Designing a minibinder against a bacterial DUF3037 domain-containing protein

The binder covers a patch of the target made of short helical stretches and their adjoining loops, where aromatic and aliphatic side chains lie among charged and polar ones. The target is a bacterial DUF3037 domain-containing protein, and the binder is a 66-residue miniprotein that meets it with two helices. All structures and binding changes described here come from computation, and none has been observed experimentally.

Target sequence: MPMPDSADQPRPQSHPYEYALIRVVPRVDREEFVNVGVILLCRTLHFLDLRLRVDEARLLALHPGVDLDQVRAHLALIPQVMAGAGPFAGLDRAERFRWVAAPHSTTVQASPIHSGLCQDPVTALEQIFNKMVG

Starting binder sequence: MSKEEEENLRFYIRSLIKVLRRAREEGYDVEKWGKAFKIMIENILGYVPSEEEFEKMYDEVYKEMQ

The predicted pose of the binder on its target:
Amino acid sequence: MPMPDSADQPRPQSHPYEYALIRVVPRVDREEFVNVGVILLCRTLHFLDLRLRVDEARLLALHPGVDLDQVRAHLALIPQVMAGAGPFAGLDRAERFRWVAAPHSTTVQASPIHSGLCQDPVTALEQIFNKMVG
Amino acid sequence: MSKEEEENLRFYIRSLIKVLRRAREEGYDVEKWGKAFKIMIENILGYVPSEEEFEKMYDEVYKEMQ
């Protein structure tokens, strides 16, 4: 017999999270992109983190003229915002997430925000990263 | 400007004011961070508000936060 839902055993806590993918769009007018990272916010566990990995060969395959130095420079700001580095410490985790996840019209963009439930946001971040960025 | 667009711009301006306040308090280069942050806001909006529109809303939000 399965155990009753409400009475007998503590169940692992499920925590809502939000995530967005970070994309490089070598030619904005063509709307083609490569996923290069994930940002994830879990409010209840006070968690905000990211993973980035840039597949430069795929970027060059989409657009041989892509300026990889410019791409790297744009991406370098994201970890600083996410970590609350320097004056970004004046923003809370949700504000920093919203800044990075905001729609952009440049070479570096974010996906729509997605949500889910997790036991452990570190594991959720890694699983999403492996599936979507890979 | 739509109501939603105005609310979003106000959010980003509040964030800018907080970042600049922290920069002043901690001794960071306020001009450098202000320029970088404004460029980020402009990228998010997908268009550049007129200088007049931006300054007006900045002043309004700044007063609200005092």
């Amino acid at each position: 017999m399965p155990m009753p839902d409400s009475a007998d055993q503590p169940r692992p806590q499920s925590h809502p999270y939000e995530y967005a993918l970070i994309r490089v769009v070598p030619r904005v007018d063509r709307e083609e992109f490569v996923n290069v990272g994930v940002i994830l916010l879990c409010r209840t566990l006070h968690f905000l983190d990211l993973r980035l990995r840039v597949d430069e060969a795929r970027l060059l395959a989409l657009h041989p003229g892509v300026d990889l130095d410019q791409v790297r420079a744009h991406l370098a700001l994201i970890p600083q915002v996410m970590a609350g580095a320097g004056p970004f410490a004046g923003l809370d985790r949700a504000e920093r997430f919203r800044w990075v996840a905001a729609p952009h019209s440049t070479t570096v963009q974010a996906s729509p925000i997605h949500s889910g439930l997790c036991q452990d946001p570190v594991t959720a971040l890694e699983q999403i990263f492996n599936k979507m960025v890979g | 400007m739509s109501k939603e667009e105005e609310e979003n711009l106000r959010f980003y301006i509040r964030s800018l004011i907080k970042v600049l306040r922290r920069a002043r308090e901690e001794g960071y280069d306020v001009e450098k961070w202000g320029k970088a942050f404004k460029i980020m806001i402009e990228n998010i909006l997908g268009y550049v508000p007129s200088e007049e529109e931006f300054e007006k809303m900045y002043d309004e939000v700044y007063k609200e936060m005092q």

The patch runs mainly from Gly86 to Thr106. Every residue numbered above 66 belongs to the target, while lower numbers and all mutations refer to the binder. Each round mutates the parent, meaning the best design so far, and is compared with it.

1. Does S15V/V19A/R21K strengthen the binder's modelled hold on the target? Prediction: No, binding gets weaker. In the first helix, Ser15 rests on the target's Leu91 and Trp99 and hydrogen-bonds to the latter, Val19 touches Pro87 and Leu91, and Arg21 has no steady partner. Valine cannot make that side-chain bond and alanine has less reach, but the variant has no reliable placement, so the cause is uncertain. The starting design remains the parent.

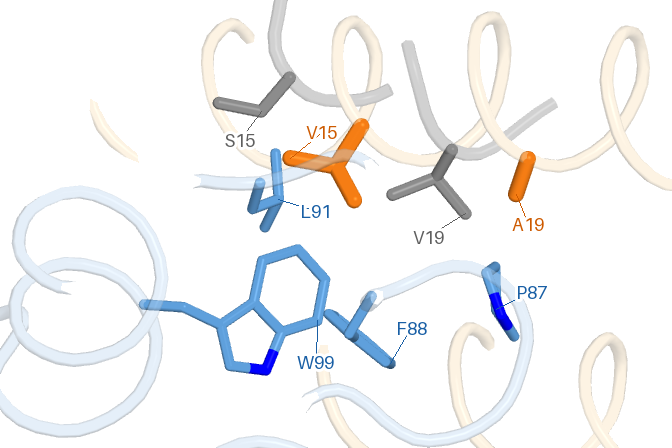
S15V and V19A beside Pro87, Phe88, Leu91 and Trp99, with old side chains in gray, new ones in orange and target residues in blue. Only one of the repeated predictions is pictured each time, with dashes for its possible hydrogen bonds; the discussion ignores those that don't recur across predictions.

2. Is Y12N/M40A expected to give the target a stronger partner than the parent? Prediction: No, a weaker one. Tyr12 in the first helix covers Trp99 and Ala102, while Met40 in the second reaches Leu77, Phe88 and Trp99. Shrinking both plausibly removes too much cover from Trp99, although no dependable complex emerges to show it. Both mutations are dropped.

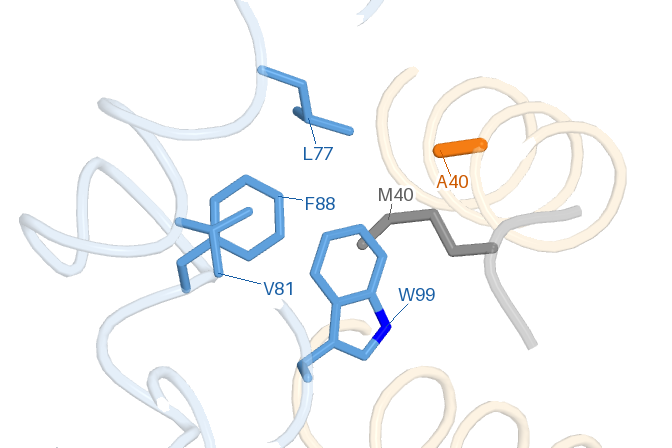
M40A with the target's Leu77, Val81, Phe88 and Trp99.

3. Does K18Y/A23H leave the predicted affinity intact? Prediction: No, affinity drops. Along the first helix, Lys18 lies against Leu91 and forms a salt bridge with Glu95, and Ala23 touches Pro87. Tyrosine lacks the charge and histidine needs more room than alanine. Either could explain why the variant's position is uncertain, and neither is kept.

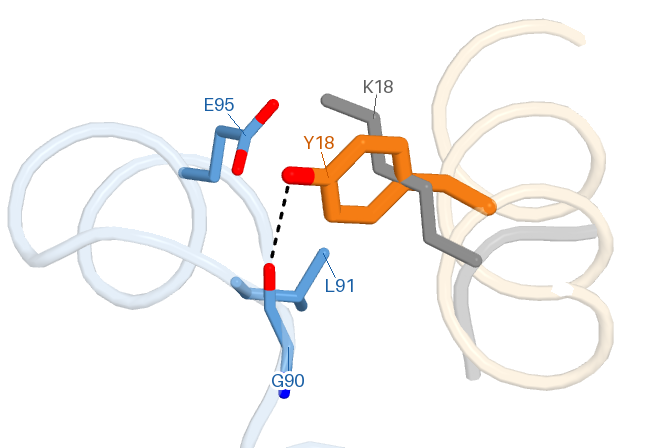
K18Y near the target's Gly90, Leu91 and Glu95.

4. Does F37L strengthen modelled binding? Prediction: Yes, it strengthens binding. Leucine in this second-helix position touches Phe88 and Trp99, just as phenylalanine does. Elsewhere, Arg22 gains contact with Ala89 and Asn43 loses it with Thr106. A smaller hydrophobic side chain may fit more easily against the two target rings. F37L enters the parent.

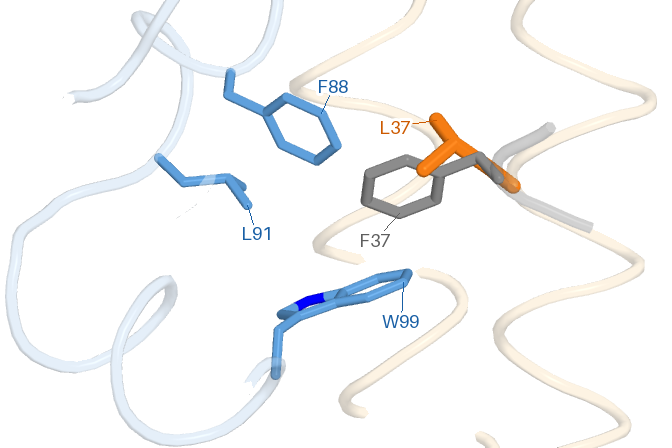
F37L with the target's Phe88, Leu91 and Trp99.

5. Would R22I give the target a stronger partner in the model? Prediction: No, a roughly equivalent one. Arg22, late in the first helix, lies over Pro87, Ala89 and Gly90, and isoleucine keeps all but Ala89. These target residues are uncharged, which suggests that covering them matters more than carrying a charge. The parent keeps Arg22.

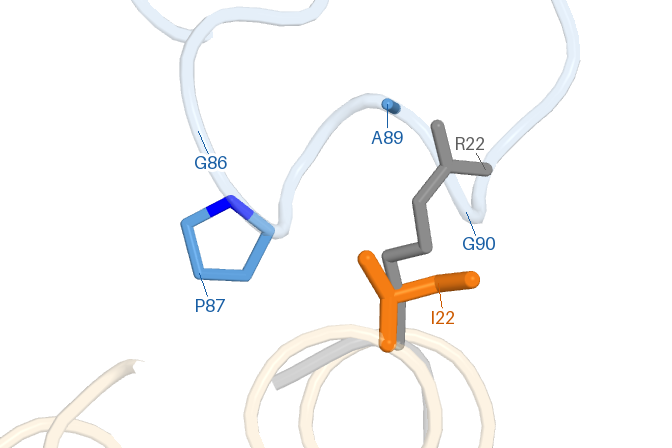
R22I beside the target's Gly86, Pro87, Ala89 and Gly90.

6. Does the computed affinity survive K18E? Prediction: No, it drops sharply. Lys18 pairs with the target's Glu95, and glutamate would replace that attraction with repulsion. The variant cannot be placed with confidence. Since this mutation is made alone, it points directly to the importance of Lys18, which stays.

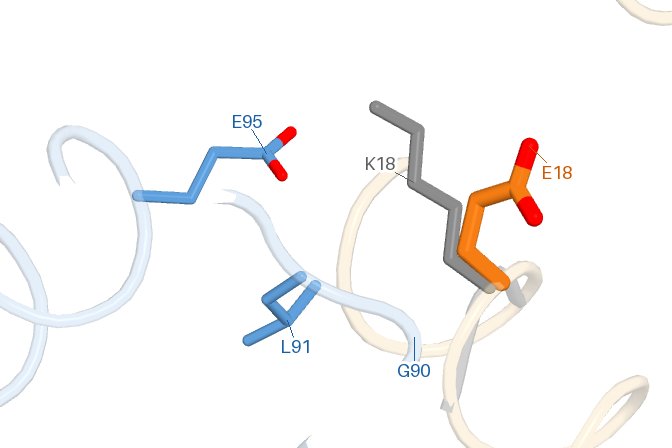
K18E, with the variant laid onto the parent's pose, near Gly90, Leu91 and Glu95.

7. Does S15L/V19A/R22H tighten the binder's predicted grip? Prediction: Yes, binding gets stronger. Leu15 gives up serine's hydrogen bond but lies against Glu95 as well as Leu91 and Trp99. Ala19 keeps Pro87 and releases Leu91, and His22 keeps arginine's partners. Asn8 loses its bond to Arg98, Phe11 leaves Glu95 and Trp33 leaves Phe88. Leucine may fill the hydrophobic space better, with alanine making room, but their effects are not separated. All three are carried forward.

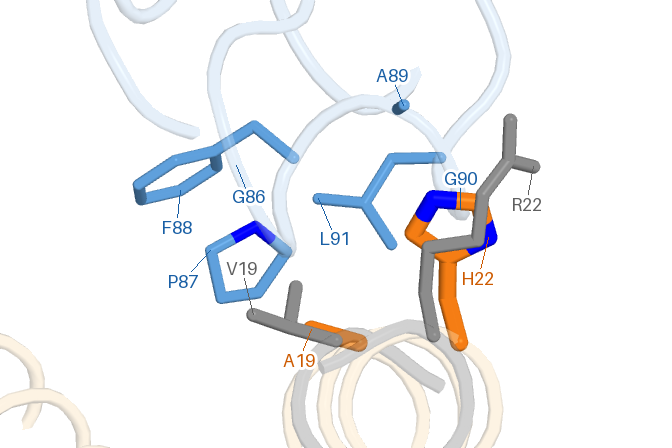
R22H and V19A along the target's stretch from Gly86 to Leu91.

8. Is A19L/Y28H predicted to make a stronger partner than the parent? Prediction: No, a much weaker one. Ala19 touches only Pro87, whereas leucine also reaches Phe88, Leu91 and Trp99. In the binder's loop, His28 keeps tyrosine's contacts with Gly86 and Pro87. More contact is no guarantee of a better fit: Leu19 may crowd the interface, or histidine may cover the proline less well. The parent is unchanged.

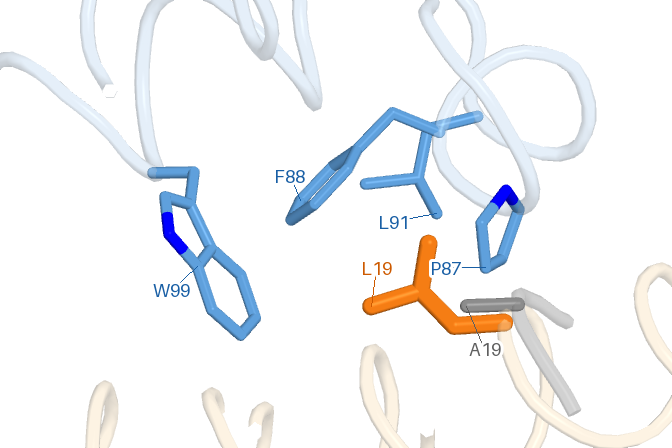
A19L with the target's Pro87, Phe88, Leu91 and Trp99.

9. Does Y12F/M40Q leave the modelled affinity where it is? Prediction: No, affinity actually increases. Phe12 keeps tyrosine's contacts with Trp99 and Ala102 and adds Arg98. Gln40 gives up methionine's contact with Phe88 but both rests on Trp99 and hydrogen-bonds to it. The pair may suit tryptophan's broad nonpolar face and polar ring NH, though neither mutation can take sole credit. Both join the parent.

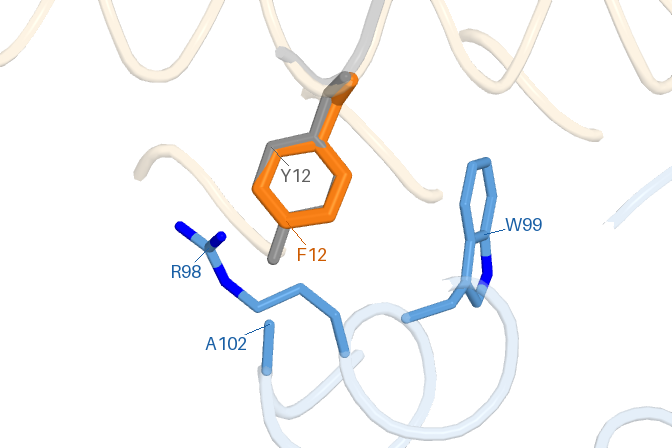
Y12F beside the target's Arg98, Trp99 and Ala102.

10. Does F12Q/H22R strengthen the computed hold on the target? Prediction: No, binding gets far weaker. Gln12 still touches Trp99 and Ala102, and trades packing against Arg98 for a hydrogen bond to its backbone. Arg22 keeps Ala89 and Gly90 but misses Pro87. Gln40's bond shifts to the Trp99 backbone, Ile41 leaves Trp99, Ile44 leaves His104, and Asn43 gains Thr106. Earlier parents tolerate Arg22, so the lost ring at 12 is the likelier cause. Neither mutation is kept.

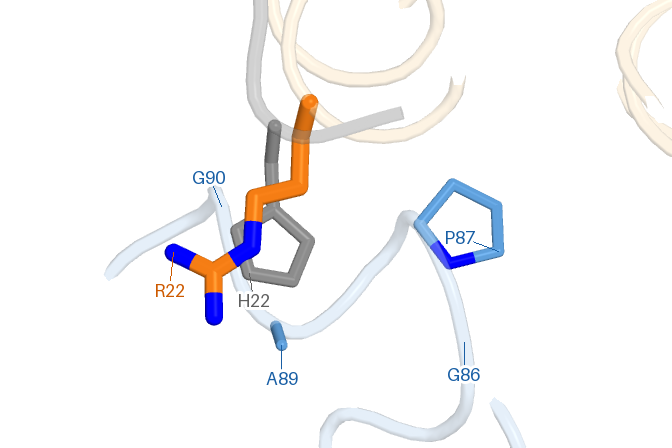
H22R near the target's Gly86, Pro87, Ala89 and Gly90.

11. Would L16P be expected to give the target a stronger partner? Prediction: No, a far weaker one. Leu16 only grazes Trp99, but it lies within the first helix, where proline cannot donate the usual backbone hydrogen bond. A distorted helix would displace the neighbouring contact residues, which could explain the lack of a reliable complex. Leu16 stays.

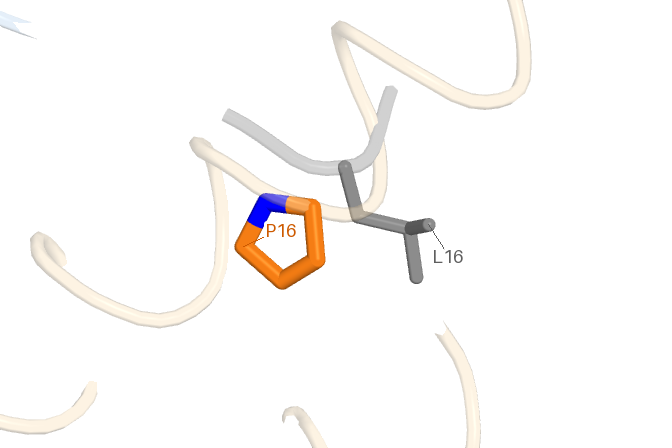
L16P, with no target residue close enough to be drawn.

12. Does L15I preserve the predicted affinity? Prediction: No, affinity falls steeply. Isoleucine touches Leu91, Glu95 and Trp99 just as leucine does, and Asn43 even gains Thr106, so the contacts do not explain the loss. Isoleucine branches closer to the backbone, which may suit the helix or this space less well. The parent retains Leu15.

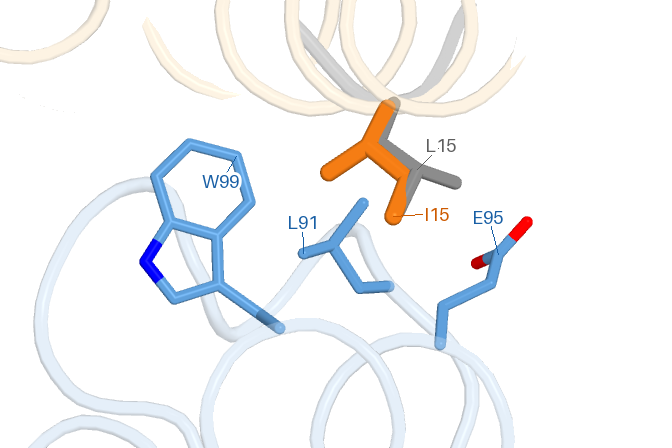
L15I with the target's Leu91, Glu95 and Trp99.

13. Does L37T/I41W strengthen binding in the model? Prediction: No, binding weakens greatly. In the parent's second helix, Leu37 meets Phe88 and Trp99, and Ile41 meets Trp99. Thr37 merely brushes Phe88, and Trp41 finds no steady partner. Ile44 loses Ala102 and His104, while Trp33 gains Ala85 and Gly86 and Ile39 gains His74. The helix appears to shift away from its hydrophobic seat, and both mutations are discarded.

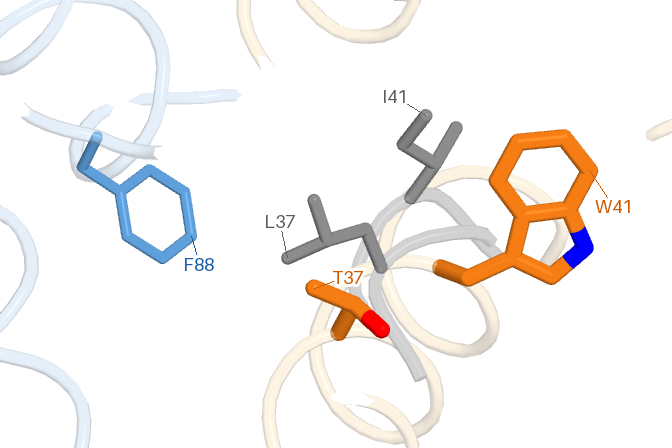
L37T and I41W near the target's Phe88, with the old binder laid onto the new pose.

14. Does F11L/L15V give the target a stronger predicted partner? Prediction: No, a much weaker one. Phe11 lies against Arg98, and Leu15 against Leu91, Glu95 and Trp99. The smaller replacements yield no trustworthy placement. Valine branches as isoleucine does, in keeping with round 12, but losing the ring at 11 may also contribute. The parent stands.

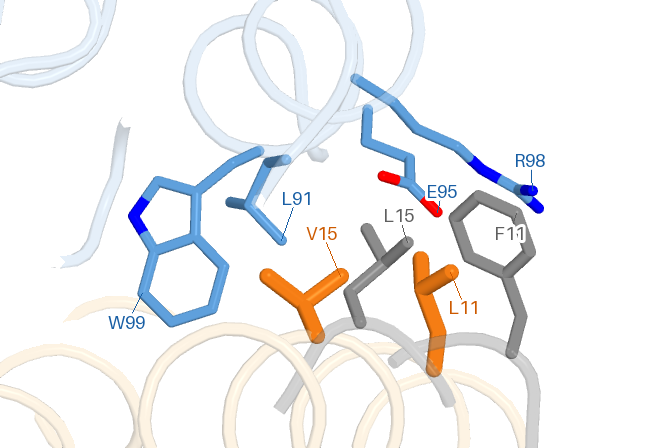
L15V and F11L with the target's Leu91, Glu95, Arg98 and Trp99.

15. Does K18H leave the computed affinity intact? Prediction: No, it drops heavily. Histidine is shorter than lysine and mostly uncharged at neutral pH, so it is unlikely to sustain the salt bridge with Glu95. The binder's position becomes uncertain, suggesting that merely avoiding a negative charge is not enough. Lys18 is retained.

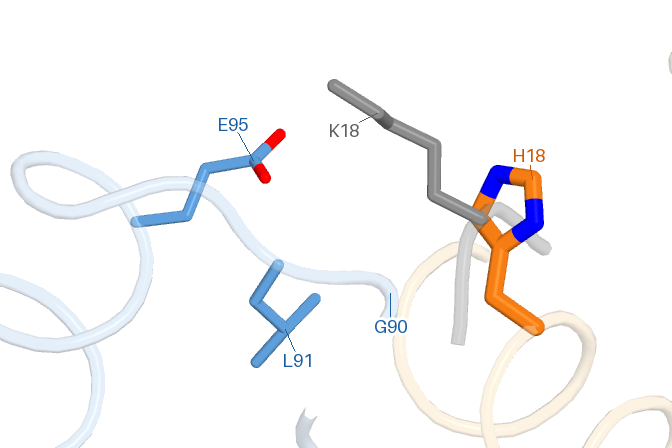
K18H near the target's Gly90, Leu91 and Glu95.

16. Does F11K/Q40S strengthen the modelled hold? Prediction: No, binding is much weaker. Lys11 loses phenylalanine's contact with Arg98 and brings a like charge near it. Ser40 only skims Leu77 and Trp99, without glutamine's hydrogen bond. Ile44 also loses Ala102, although Asn43 gains a backbone hydrogen bond with Thr106. Either mutation could account for the decline, and both are dropped.

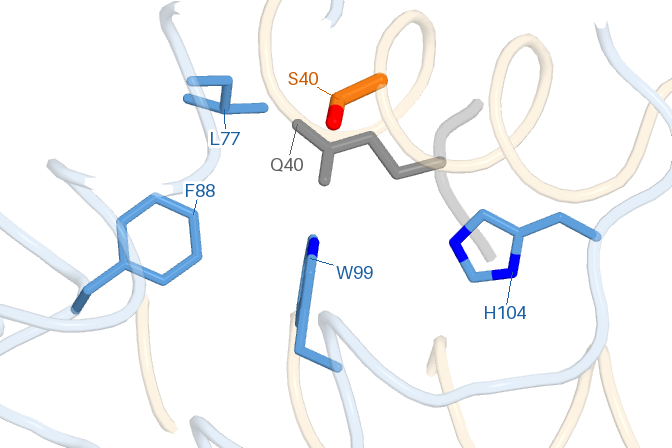
Q40S with the target's Leu77, Phe88, Trp99 and His104.

17. Is F11Y/N43D expected to make a stronger partner than the parent? Prediction: Yes, a stronger partner. Tyr11 keeps an aromatic ring against Arg98. Near the end of the second helix, Asn43 barely reaches Pro103, His104 and Ser105, whereas Asp43 settles against Thr106. Closer contact with this polar loop may help, as may the tyrosine, but their shares are unknown. Both enter the parent.

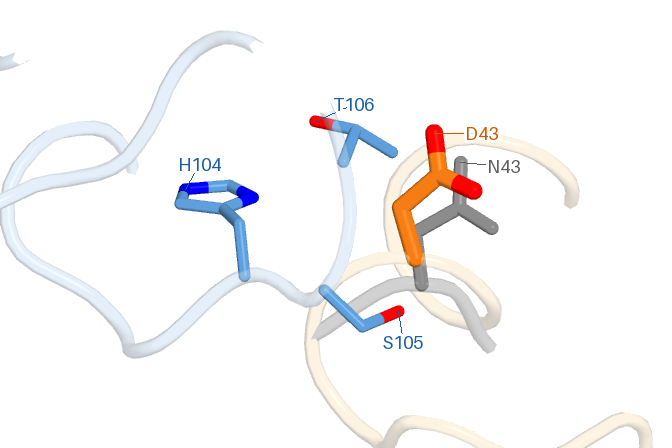
N43D beside the target's His104, Ser105 and Thr106.

18. Does the predicted affinity hold up under K18Q/L37E/I44Y? Prediction: No, it falls a long way. Gln18 lacks the charge for the Glu95 salt bridge, Glu37 puts an acid where leucine meets Phe88 and Trp99, and Tyr44 adds bulk where isoleucine meets Ala102 and His104. With no reliable complex, these possible causes cannot be separated. None of the mutations is kept.

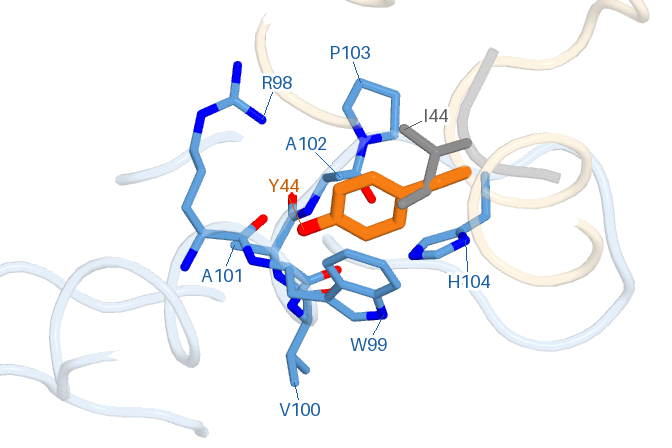
I44Y, with the variant laid onto the parent's pose, near the target's stretch from Arg98 to His104.

19. Does N8E strengthen the binder's computed hold on the target? Prediction: Yes, it strengthens binding. Neither asparagine nor glutamate at this early first-helix position makes a steady target contact, so the contacts offer no explanation. Glutamate may be attracted to the nearby Arg98 from a distance, or may stabilize the helix. N8E is carried forward.

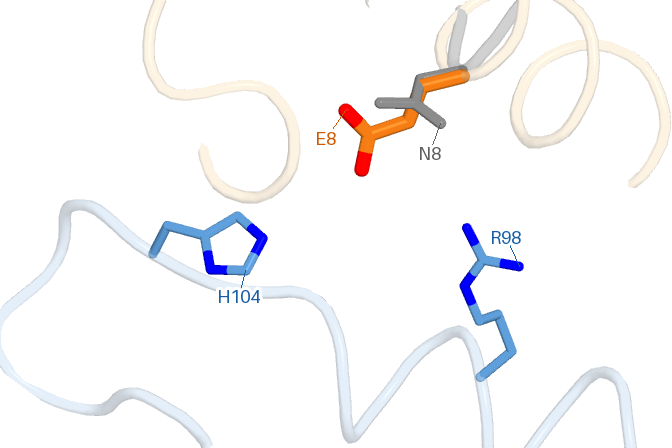
N8E with the target's Arg98 and His104.

The best design overall is the product of round 19, carrying N8E/F11Y/Y12F/S15L/V19A/R22H/F37L/M40Q/N43D. It is predicted to bind far better than the starting design, and its interface is modelled with confidence.

Final binder sequence: MSKEEEEELRYFIRLLIKALRHAREEGYDVEKWGKALKIQIEDILGYVPSEEEFEKMYDEVYKEMQ

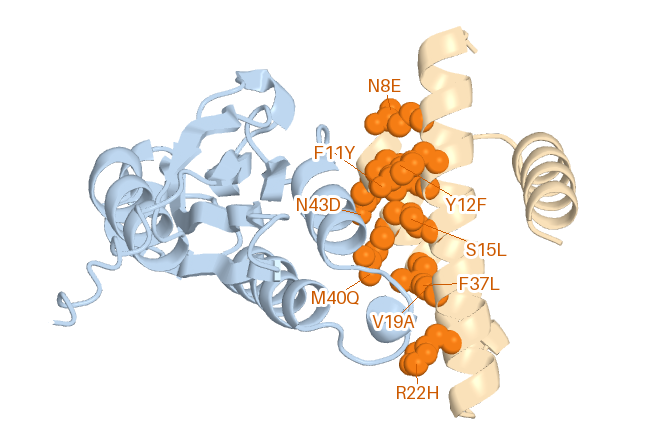
The whole final complex, with the target in pale blue, the binder in pale orange and side chains that differ from the start as orange spheres.

The predictions favor a binder that surrounds the target's Trp99 with well-fitting hydrophobic side chains: phenylalanine at 12, leucine at 15 and 37, and isoleucine at 41 and 44, joined by a hydrogen-bonding glutamine at 40. They also favor lysine at 18 to pair with Glu95 and an aromatic ring at 11 against Arg98. Around Pro87, the best design uses alanines at 19 and 23 with Tyr28 and Trp33, while position 22 is more forgiving. Acidic residues fit at the edges, at 8 and 43. The support is most direct for Glu8, Leu15, Lys18 and Leu37, each tested by a single mutation.

The predictions argue against removing or reversing the charge at 18, branching near the backbone at 15, and placing proline within the first helix. Less certainly, because these mutations come in groups, they disfavor polar side chains at 12 and 37, very short ones at 40, leucine or lysine at 11, and extra bulk at 19, 41 or 44.